Engineer: What surface of Aliivibrio fischeri GrpE does this minibinder cover?

Target: MSNEENKVNEEAVVEEQVEAVGTEADVEWNESAEDSQEAKIAELEAALLASQAQIKEQQDTVLRAKAEEQNVRRRAEEDVDKARKYALKKFAGELLPVLDNLERALENGDKENEAAKALLEGVELTLQTFVSTVEKFGLTVINPMGEAFNPELHQAIGMQASPDHESNTVMIVMQKGYTLNDQVLRPAMVMVAQ

Starting binder: SNSDFLKIIRILLKLAKLLIAAVKKNPDLIPALIEMWKIFKFLREVVKQIIKETGSKEAKEVLKDIKEVMKLLKKALRKYGDPDDPDIQEIQKQ

Predicted complex (target, then binder):
């Protein structure tokens, strides 16, 4: 039959539990019922601790996964930024010969033909717009006519005495220099006054 | 950003079209056209990568314009450039 009948009243909850006998059955019943409850409490406490440990382990696993995801995302953003800076630097370096050749052509252009002159003026205006636009993205010209010679930004091709210029100033800019984000791509090639 | 870079490329495309229009009467522009072709060859590959990574419709439009301008530059260099120039010969092979 079932061992649970009952428990009753208070009743003590009954005997039964134990198949124990007489007075000893009453005592054993009460001790057996209390021992059974104590064993159940201990079992539930152990299960609770195990469950709490599993929750903590799962929480730690989630925290580690989130930290790794954040690290992967951060590295990917850094890699994209490095690739973008490299492409921009390479583009700026390739652009310098275009600027040099256009400046030379505009100096030498045919000014006697009105159609040719109008086309060259359109080219010149568009070039000015282009240079202005790339300056906003960090490509800056070094054109130091009349400025003090600065060996970080300028490269002296030669020195020449000049009554019109103070010593150690740039008299002639032979080729413009450029910086990208404050890094020198190419120094200005200059003649310096003695 | 990619949008700012594409804006720079659009202005450069405009400049190239003006150079092409001017080169017949201003042959001193030929060296600039040669360098323009070379930079667009590089930019074509950069914009292809932007399309691959982002799918940008703006980048697809810019790529189409780069290809068109490169054809126009190649034609102008053949018509008005020195046929013995090694850079022009290399451009014509592509």
């Amino acid at each position: 039959m079932s061992n649970e009948e009952n428990k009753v009243n208070e009743e003590a909850v009954v005997e039964e539990q134990v198949e124990a006998v007489g007075t000893e059955a009453d005592v054993e019943w009460n001790e057996s019922a209390e021992d059974s409850q104590e064993a159940k409490i201990a079992e539930l406490e152990a299960a609770l601790l195990a469950s709490q440990a599993q929750i903590k382990e799962q929480q730690d696993t989630v925290l580690r996964a989130k930290a790794e995801e954040q690290n992967v995302r951060r590295r990917a953003e850094e890699d994209v930024d490095k690739a973008r800076k490299y492409a921009l630097k390479k583009f700026a370096g390739e652009l310098l010969p275009v600027l040099d050749n256009l400046e030379r052509a505009l100096e030498n252009g045919d000014k006697e033909n009105e159609a040719a002159k109008a086309l060259l003026e359109g080219v010149e205006l568009t070039l000015q717009t282009f240079v202005s636009t790339v300056e906003k993205f960090g490509l800056t010209v070094i054109n130091p006519m009349g400025e003090a010679f600065n060996p970080e930004l300028h490269q002296a091709i030669g020195m020449q005495a000049s009554p019109d210029h103070e010593s150690n100033t740039v008299m002639i800019v032979m080729q413009k220099g450029y910086t990208l984000n404050d890094q020198v791509l190419r120094p200005a090639m200059v003649m310096v006054a003695q | 950003s990619n949008s700012d870079f594409l804006k720079i490329i659009r202005i450069l495309l405009k400049l190239a079209k003006l150079l092409i229009a001017a080169v017949k009467k201003n042959p001193d522009l030929i060296p600039a056209l040669i360098e323009m072709w070379k930079i667009f060859k590089f930019l074509r590959e950069v914009v292809k990568q932007i399309i691959k990574e982002t799918g940008s419709k703006e980048a697809k439009e810019v790529l189409k314009d780069i290809k068109e301008v490169m054809k126009l530059l190649k034609k102008a260099l053949r018509k008005y450039g020195d046929p013995d120039d090694p850079d022009i010969q290399e451009i014509q092979k592509q």

Analyst: A largely hydrophobic, helical surface, running from the target's Phe91, Phe130 and Phe137 past Val98 and Leu102 to Leu119. The binder's first two helices lie across it. All structures and outcomes here are computed rather than measured.

Engineer: What happens with binder mutations E35V and F42Y?

Analyst: In helix 2, Glu35 touches target Pro97 and Val98, and Phe42 touches target Lys90 and Phe91. The variant greatly underperforms the start in silico. No reliable pose emerges, so contacts cannot explain why.

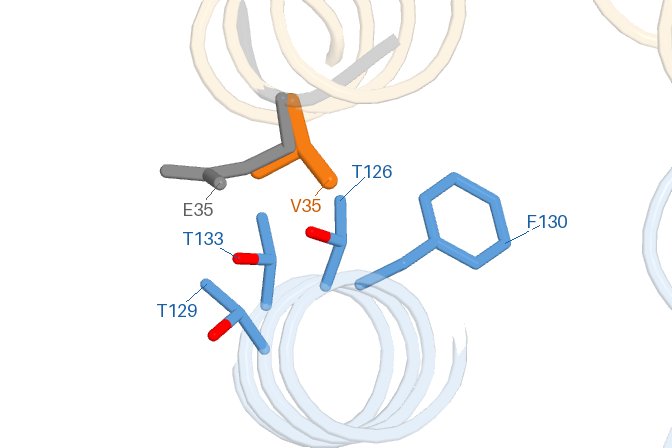
E35V, with the old binder overlaid on the new pose: old side chain gray, new orange, and target Thr126, Thr129, Phe130 and Thr133 blue. Only one of the repeated predictions is pictured each time, with dashes for its possible hydrogen bonds; the text goes by what most predictions agree on, which may be fewer bonds.

Engineer: And I8F with N26R?

Analyst: Ile8, in helix 1, sits among the target's three phenylalanines, while loop residue Asn26 meets target Leu120. This pair underperforms in silico. Phe8 keeps the same neighbors and Arg26 hydrogen-bonds to the target backbone, but like charges approach elsewhere, including binder Glu35 and target Glu94. Repulsion may contribute.

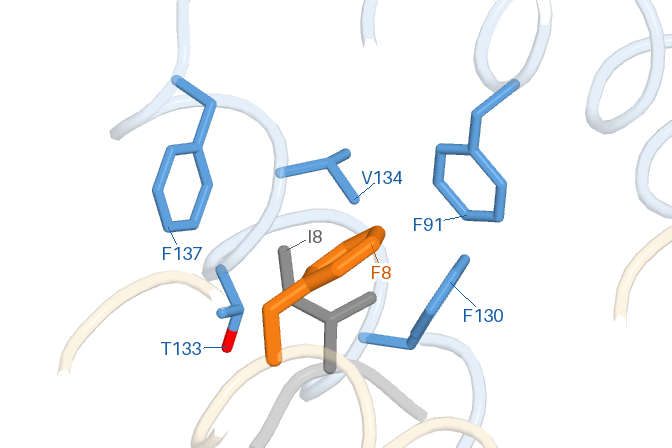
I8F beside target Phe91, Phe130, Val134 and Phe137.

Engineer: What about N26W and A32D?

Analyst: Asn26 touches target Leu120, and Ala32 in helix 2 touches target Leu102. The variant underperforms the start. Trp26 adds target Ala116 and Asp32 hydrogen-bonds to target Asn101, but the pose shifts, pulling binder Ile8 off two phenylalanines. A charge may be costly to bury at position 32.

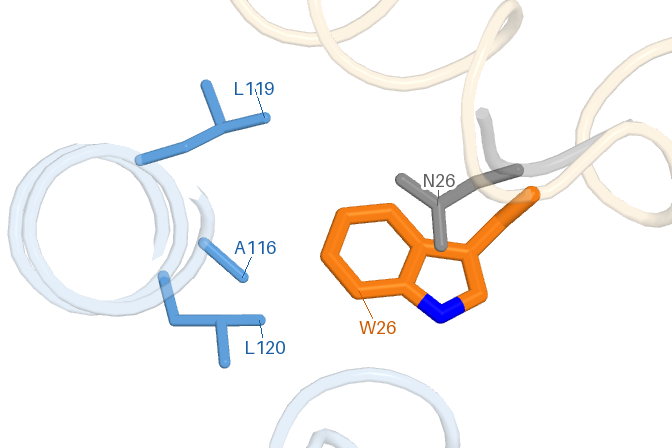
N26W near target Ala116, Leu119 and Leu120, with the old binder overlaid on the new pose.

Engineer: How do F42E and E68K fare?

Analyst: Phe42 rests against target Lys90 and Phe91, while Glu68 in helix 3 has no steady target contact. Together they underperform badly in silico, leaving no trustworthy pose. Trading aromatic packing for a charge is a plausible cause, though neither mutation is isolated.

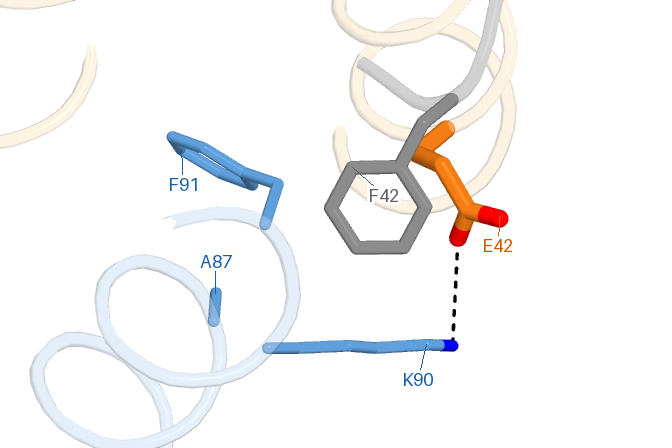
F42E with target Ala87, Lys90 and Phe91.

Engineer: And K25Y with K93S?

Analyst: Lys25, ending helix 1, only grazes target Asn113, Ala115 and Ala116; Lys93 in helix 4 makes no lasting contact. This variant outperforms the start in silico, and both mutations carry forward. Tyr25 lies against target Ala116 and Leu119, and binder Asn26 now hydrogen-bonds to the backbone of target Ala105. Ser93 gains no partner, so the ring's nonpolar coverage is the likelier explanation.

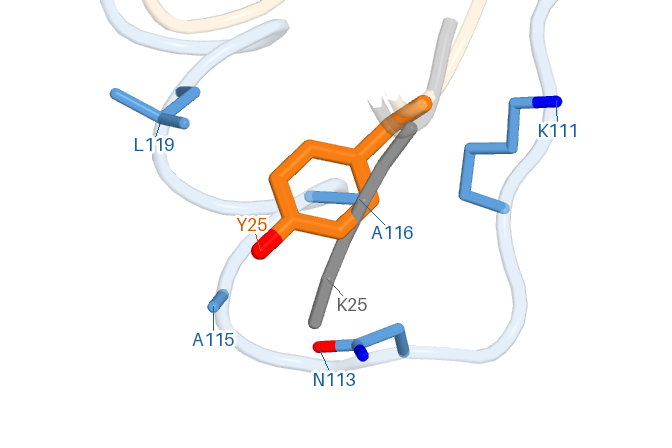
K25Y near target Asn113, Ala115, Ala116 and Leu119.

Engineer: What do I11L and I39L do?

Analyst: Ile11 in helix 1 meets target Phe130 and Thr133; Ile39 in helix 2 meets target Phe91, Glu94, Leu95 and Val98. The result roughly matches the best design so far, so neither is kept. Both leucines retain those partners, as might be expected of similar side chains.

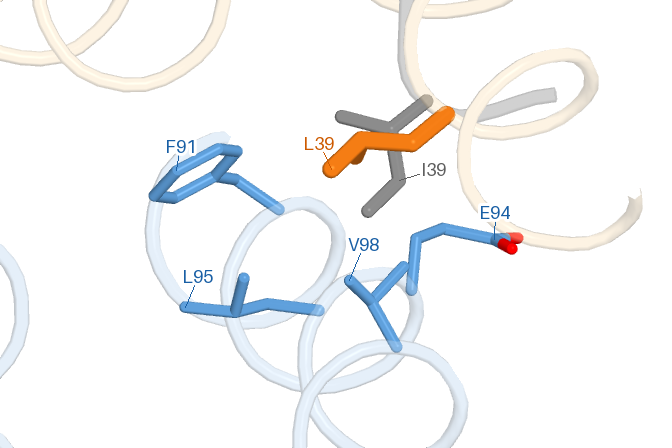
I39L among target Phe91, Glu94, Leu95 and Val98.

Engineer: How about D4F and A32S?

Analyst: Asp4 in helix 1 touches target Phe137, and Ala32 touches target Leu102. In silico, the combination underperforms. Phe4 adds target Leu88, but Ser32 makes little contact and binder Asn26 loses its hydrogen bond. Those losses may outweigh the added packing.

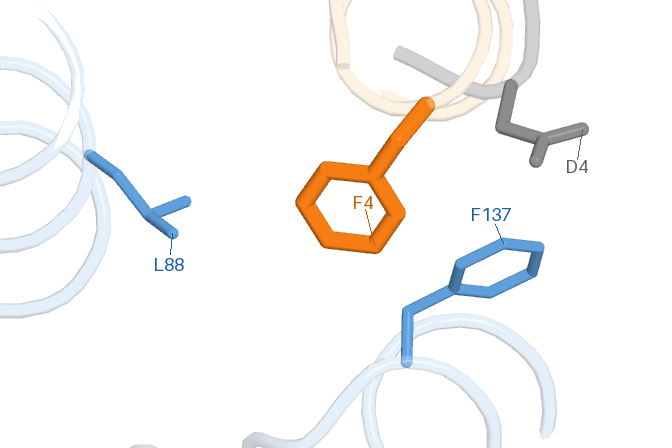
D4F beside target Leu88 and Phe137.

Engineer: And I11L with D28A?

Analyst: Ile11 contacts target Phe130 and Thr133, while Asp28 in helix 2 contacts target Ala105. The variant outperforms in silico and becomes the best design so far. Leu11 adds target Thr129, and Ala28 keeps its partner. Since I11L appeared in a neutral pair earlier, removing a charge beside a nonpolar residue may matter more.

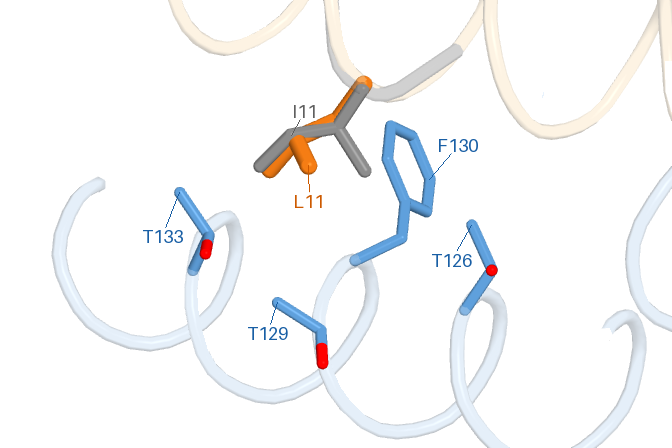
I11L near target Thr129, Phe130 and Thr133.

Engineer: What comes of N26L and I39L?

Analyst: Asn26 hydrogen-bonds to target Ala105, and Ile39 spans target Phe91 to Val98. Performance is about level in silico, and neither stays. Leu26 exchanges the hydrogen bond for contact with target Gly109, perhaps an even trade, while Leu39 keeps the same neighbors.

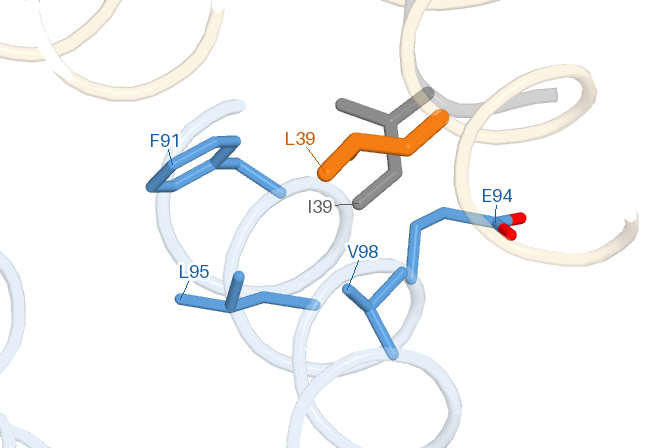
I39L facing target Phe91, Glu94, Leu95 and Val98.

Engineer: And A21W with A32F?

Analyst: Ala21 in helix 1 touches target Leu119; Ala32 touches target Asn101 and Leu102. This underperforms the best design so far by a wide margin. No dependable pose is predicted, so crowding by the large rings is only a guess.

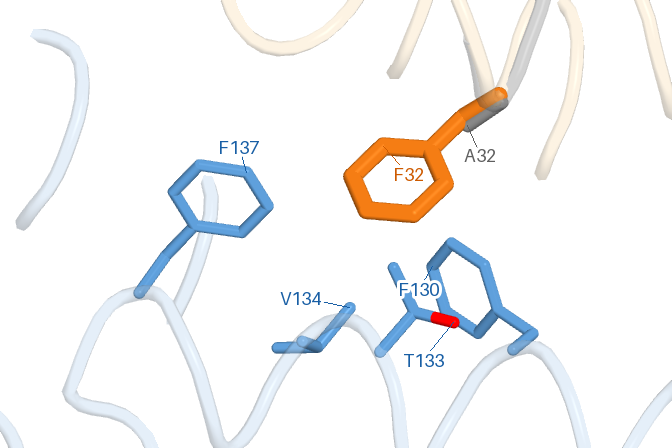
A32F with target Phe130, Thr133, Val134 and Phe137, the old binder overlaid on the new pose.

Engineer: What about L15T with A21W?

Analyst: Leu15, midway along helix 1, contacts target Leu102, Thr126 and Leu127, and Ala21 contacts target Leu119. The variant underperforms severely in silico, and its placement is uncertain. Threonine may strip away central hydrophobic packing, but A21W, shared with the previous variant, could also be responsible.

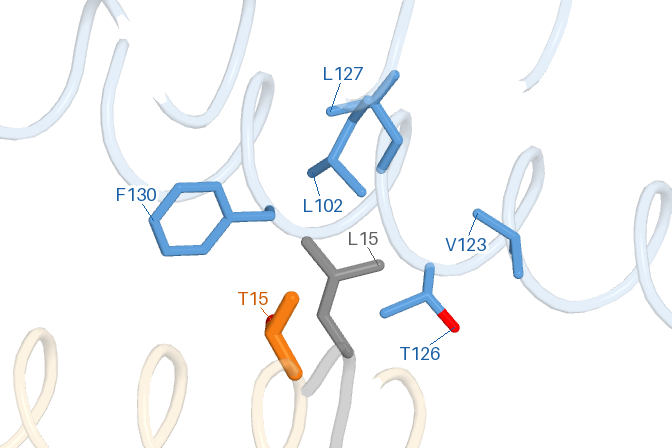
L15T with target Leu102, Val123, Thr126 and Leu127.

Engineer: How do N2D and I39L compare?

Analyst: Asn2, early in helix 1, has no steady partner; Ile39 touches target Phe91, Glu94, Leu95 and Val98. The pair outperforms the best design so far in silico, and both are kept. Asp2 forms a salt bridge with target Arg84. That probably explains the gain, since Leu39 changes no partners and has appeared in two neutral variants.

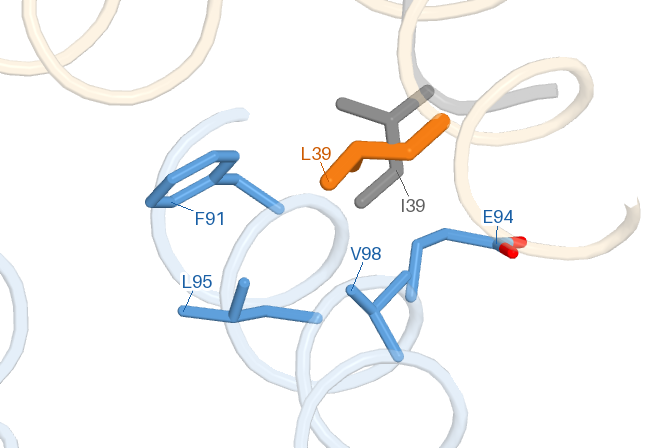
I39L against target Phe91, Glu94, Leu95 and Val98.

Engineer: And A28L with A32T?

Analyst: Ala28 meets target Ala105, and Ala32 meets target Asn101 and Leu102. It is roughly a tie in silico, so the alanines stay. Leu28 adds target Asn108 and Thr32 hydrogen-bonds to the target backbone, but binder Leu39 loses target Val98, possibly offsetting those gains.

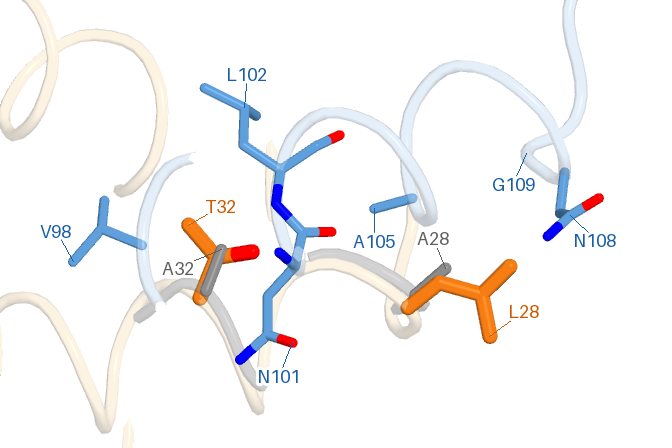
A32T and A28L near target Asn101, Leu102, Ala105 and Asn108.

Engineer: What happens with A28S and E35K?

Analyst: Ala28 sits on target Ala105, and Glu35 on target Pro97 and Val98. The variant slightly underperforms in silico. Both replacements keep those partners, so the cost may lie elsewhere: binder Asp2 loses its salt bridge, and binder Leu15 leaves target Leu102.

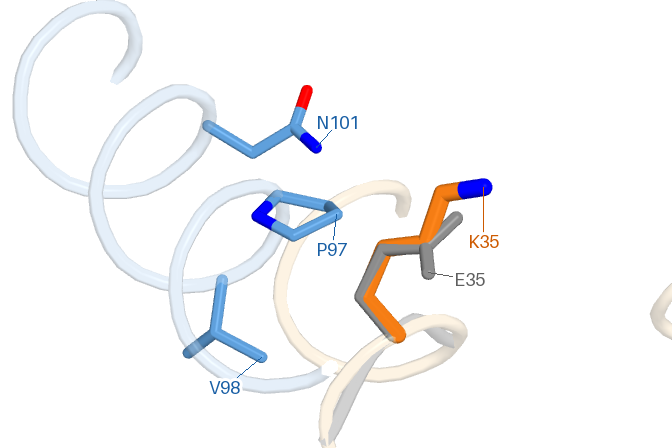
E35K beside target Pro97, Val98 and Asn101.

Engineer: And D4L with L15V?

Analyst: Asp4 touches target Phe137, while Leu15 reaches target Leu102 and Thr126. In silico, this one underperforms heavily. Leu4 adds target Lys136, but Val15 loses target Leu102 and the salt bridge disappears. Valine, like threonine, may be too short here, and both favor helices less than leucine does, though neither appears alone.

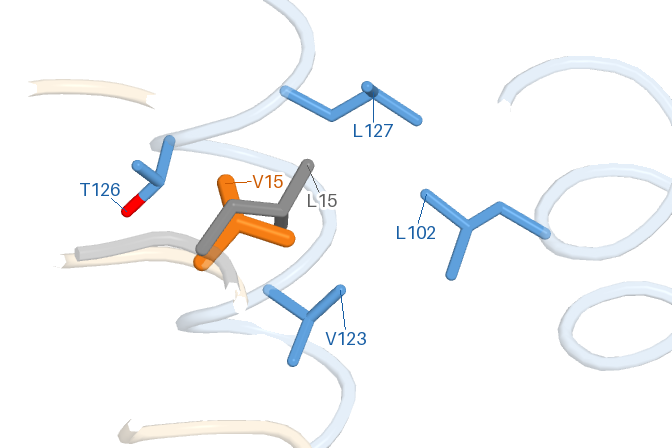
L15V near target Leu102, Val123, Thr126 and Leu127.

Engineer: What about L11Q and L12Y?

Analyst: Leu11 contacts target Thr129, Phe130 and Thr133, and its neighbor Leu12 contacts target Phe130. The outcome is essentially unchanged, and neither is adopted. Gln11 loses target Thr129, Tyr12 adds target Leu95, and binder Ile8 loses some packing, so the changes may cancel.

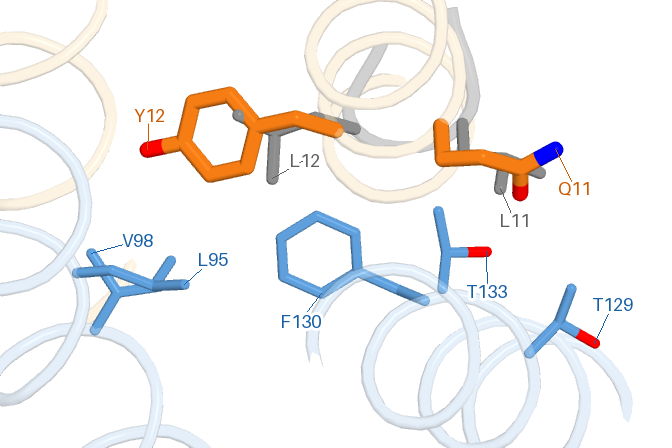
L11Q and L12Y with target Leu95, Thr129, Phe130 and Thr133.

Engineer: Which design is best overall?

Analyst: The one carrying N2D, I11L, K25Y, D28A, I39L and K93S. It far outperforms the start in silico, with a confidently predicted interface.

Its sequence: SDSDFLKIIRLLLKLAKLLIAAVKYNPALIPALIEMWKLFKFLREVVKQIIKETGSKEAKEVLKDIKEVMKLLKKALRKYGDPDDPDIQEIQSQ

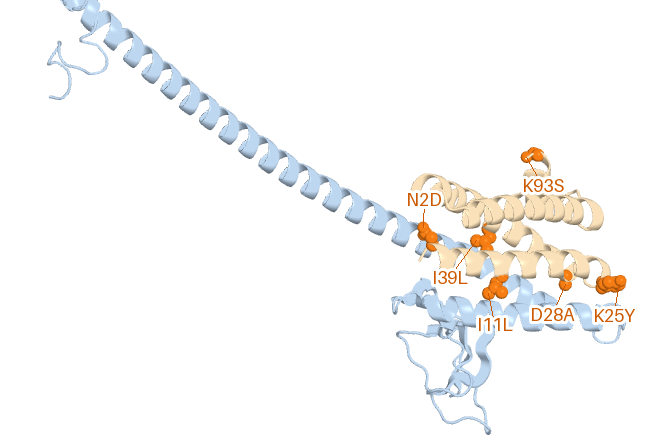
The whole final complex, target pale blue and binder pale orange, with side chains that differ from the start as orange spheres.

Engineer: So what does this target want from a binder?

Analyst: The predictions favor a continuous hydrophobic face. Binder Ile8, Leu11, Leu39 and Phe42 cover the region around the target's phenylalanines, while binder Leu15, Leu18 and Leu19 cover target Leu102, Val123 and Thr126. At the edges, they favor an acid at binder position 2 facing target Arg84, an aromatic at 25 against target Leu119, and a nonpolar residue at 28 on target Ala105. Binder position 32 suits alanine and tolerates threonine.

They disfavor variants that shorten binder Leu15, put a charge at 32 or 42, place large rings at 21 or 32, or make Asp4 hydrophobic. Because the mutations come in pairs, each single-position preference remains an inference.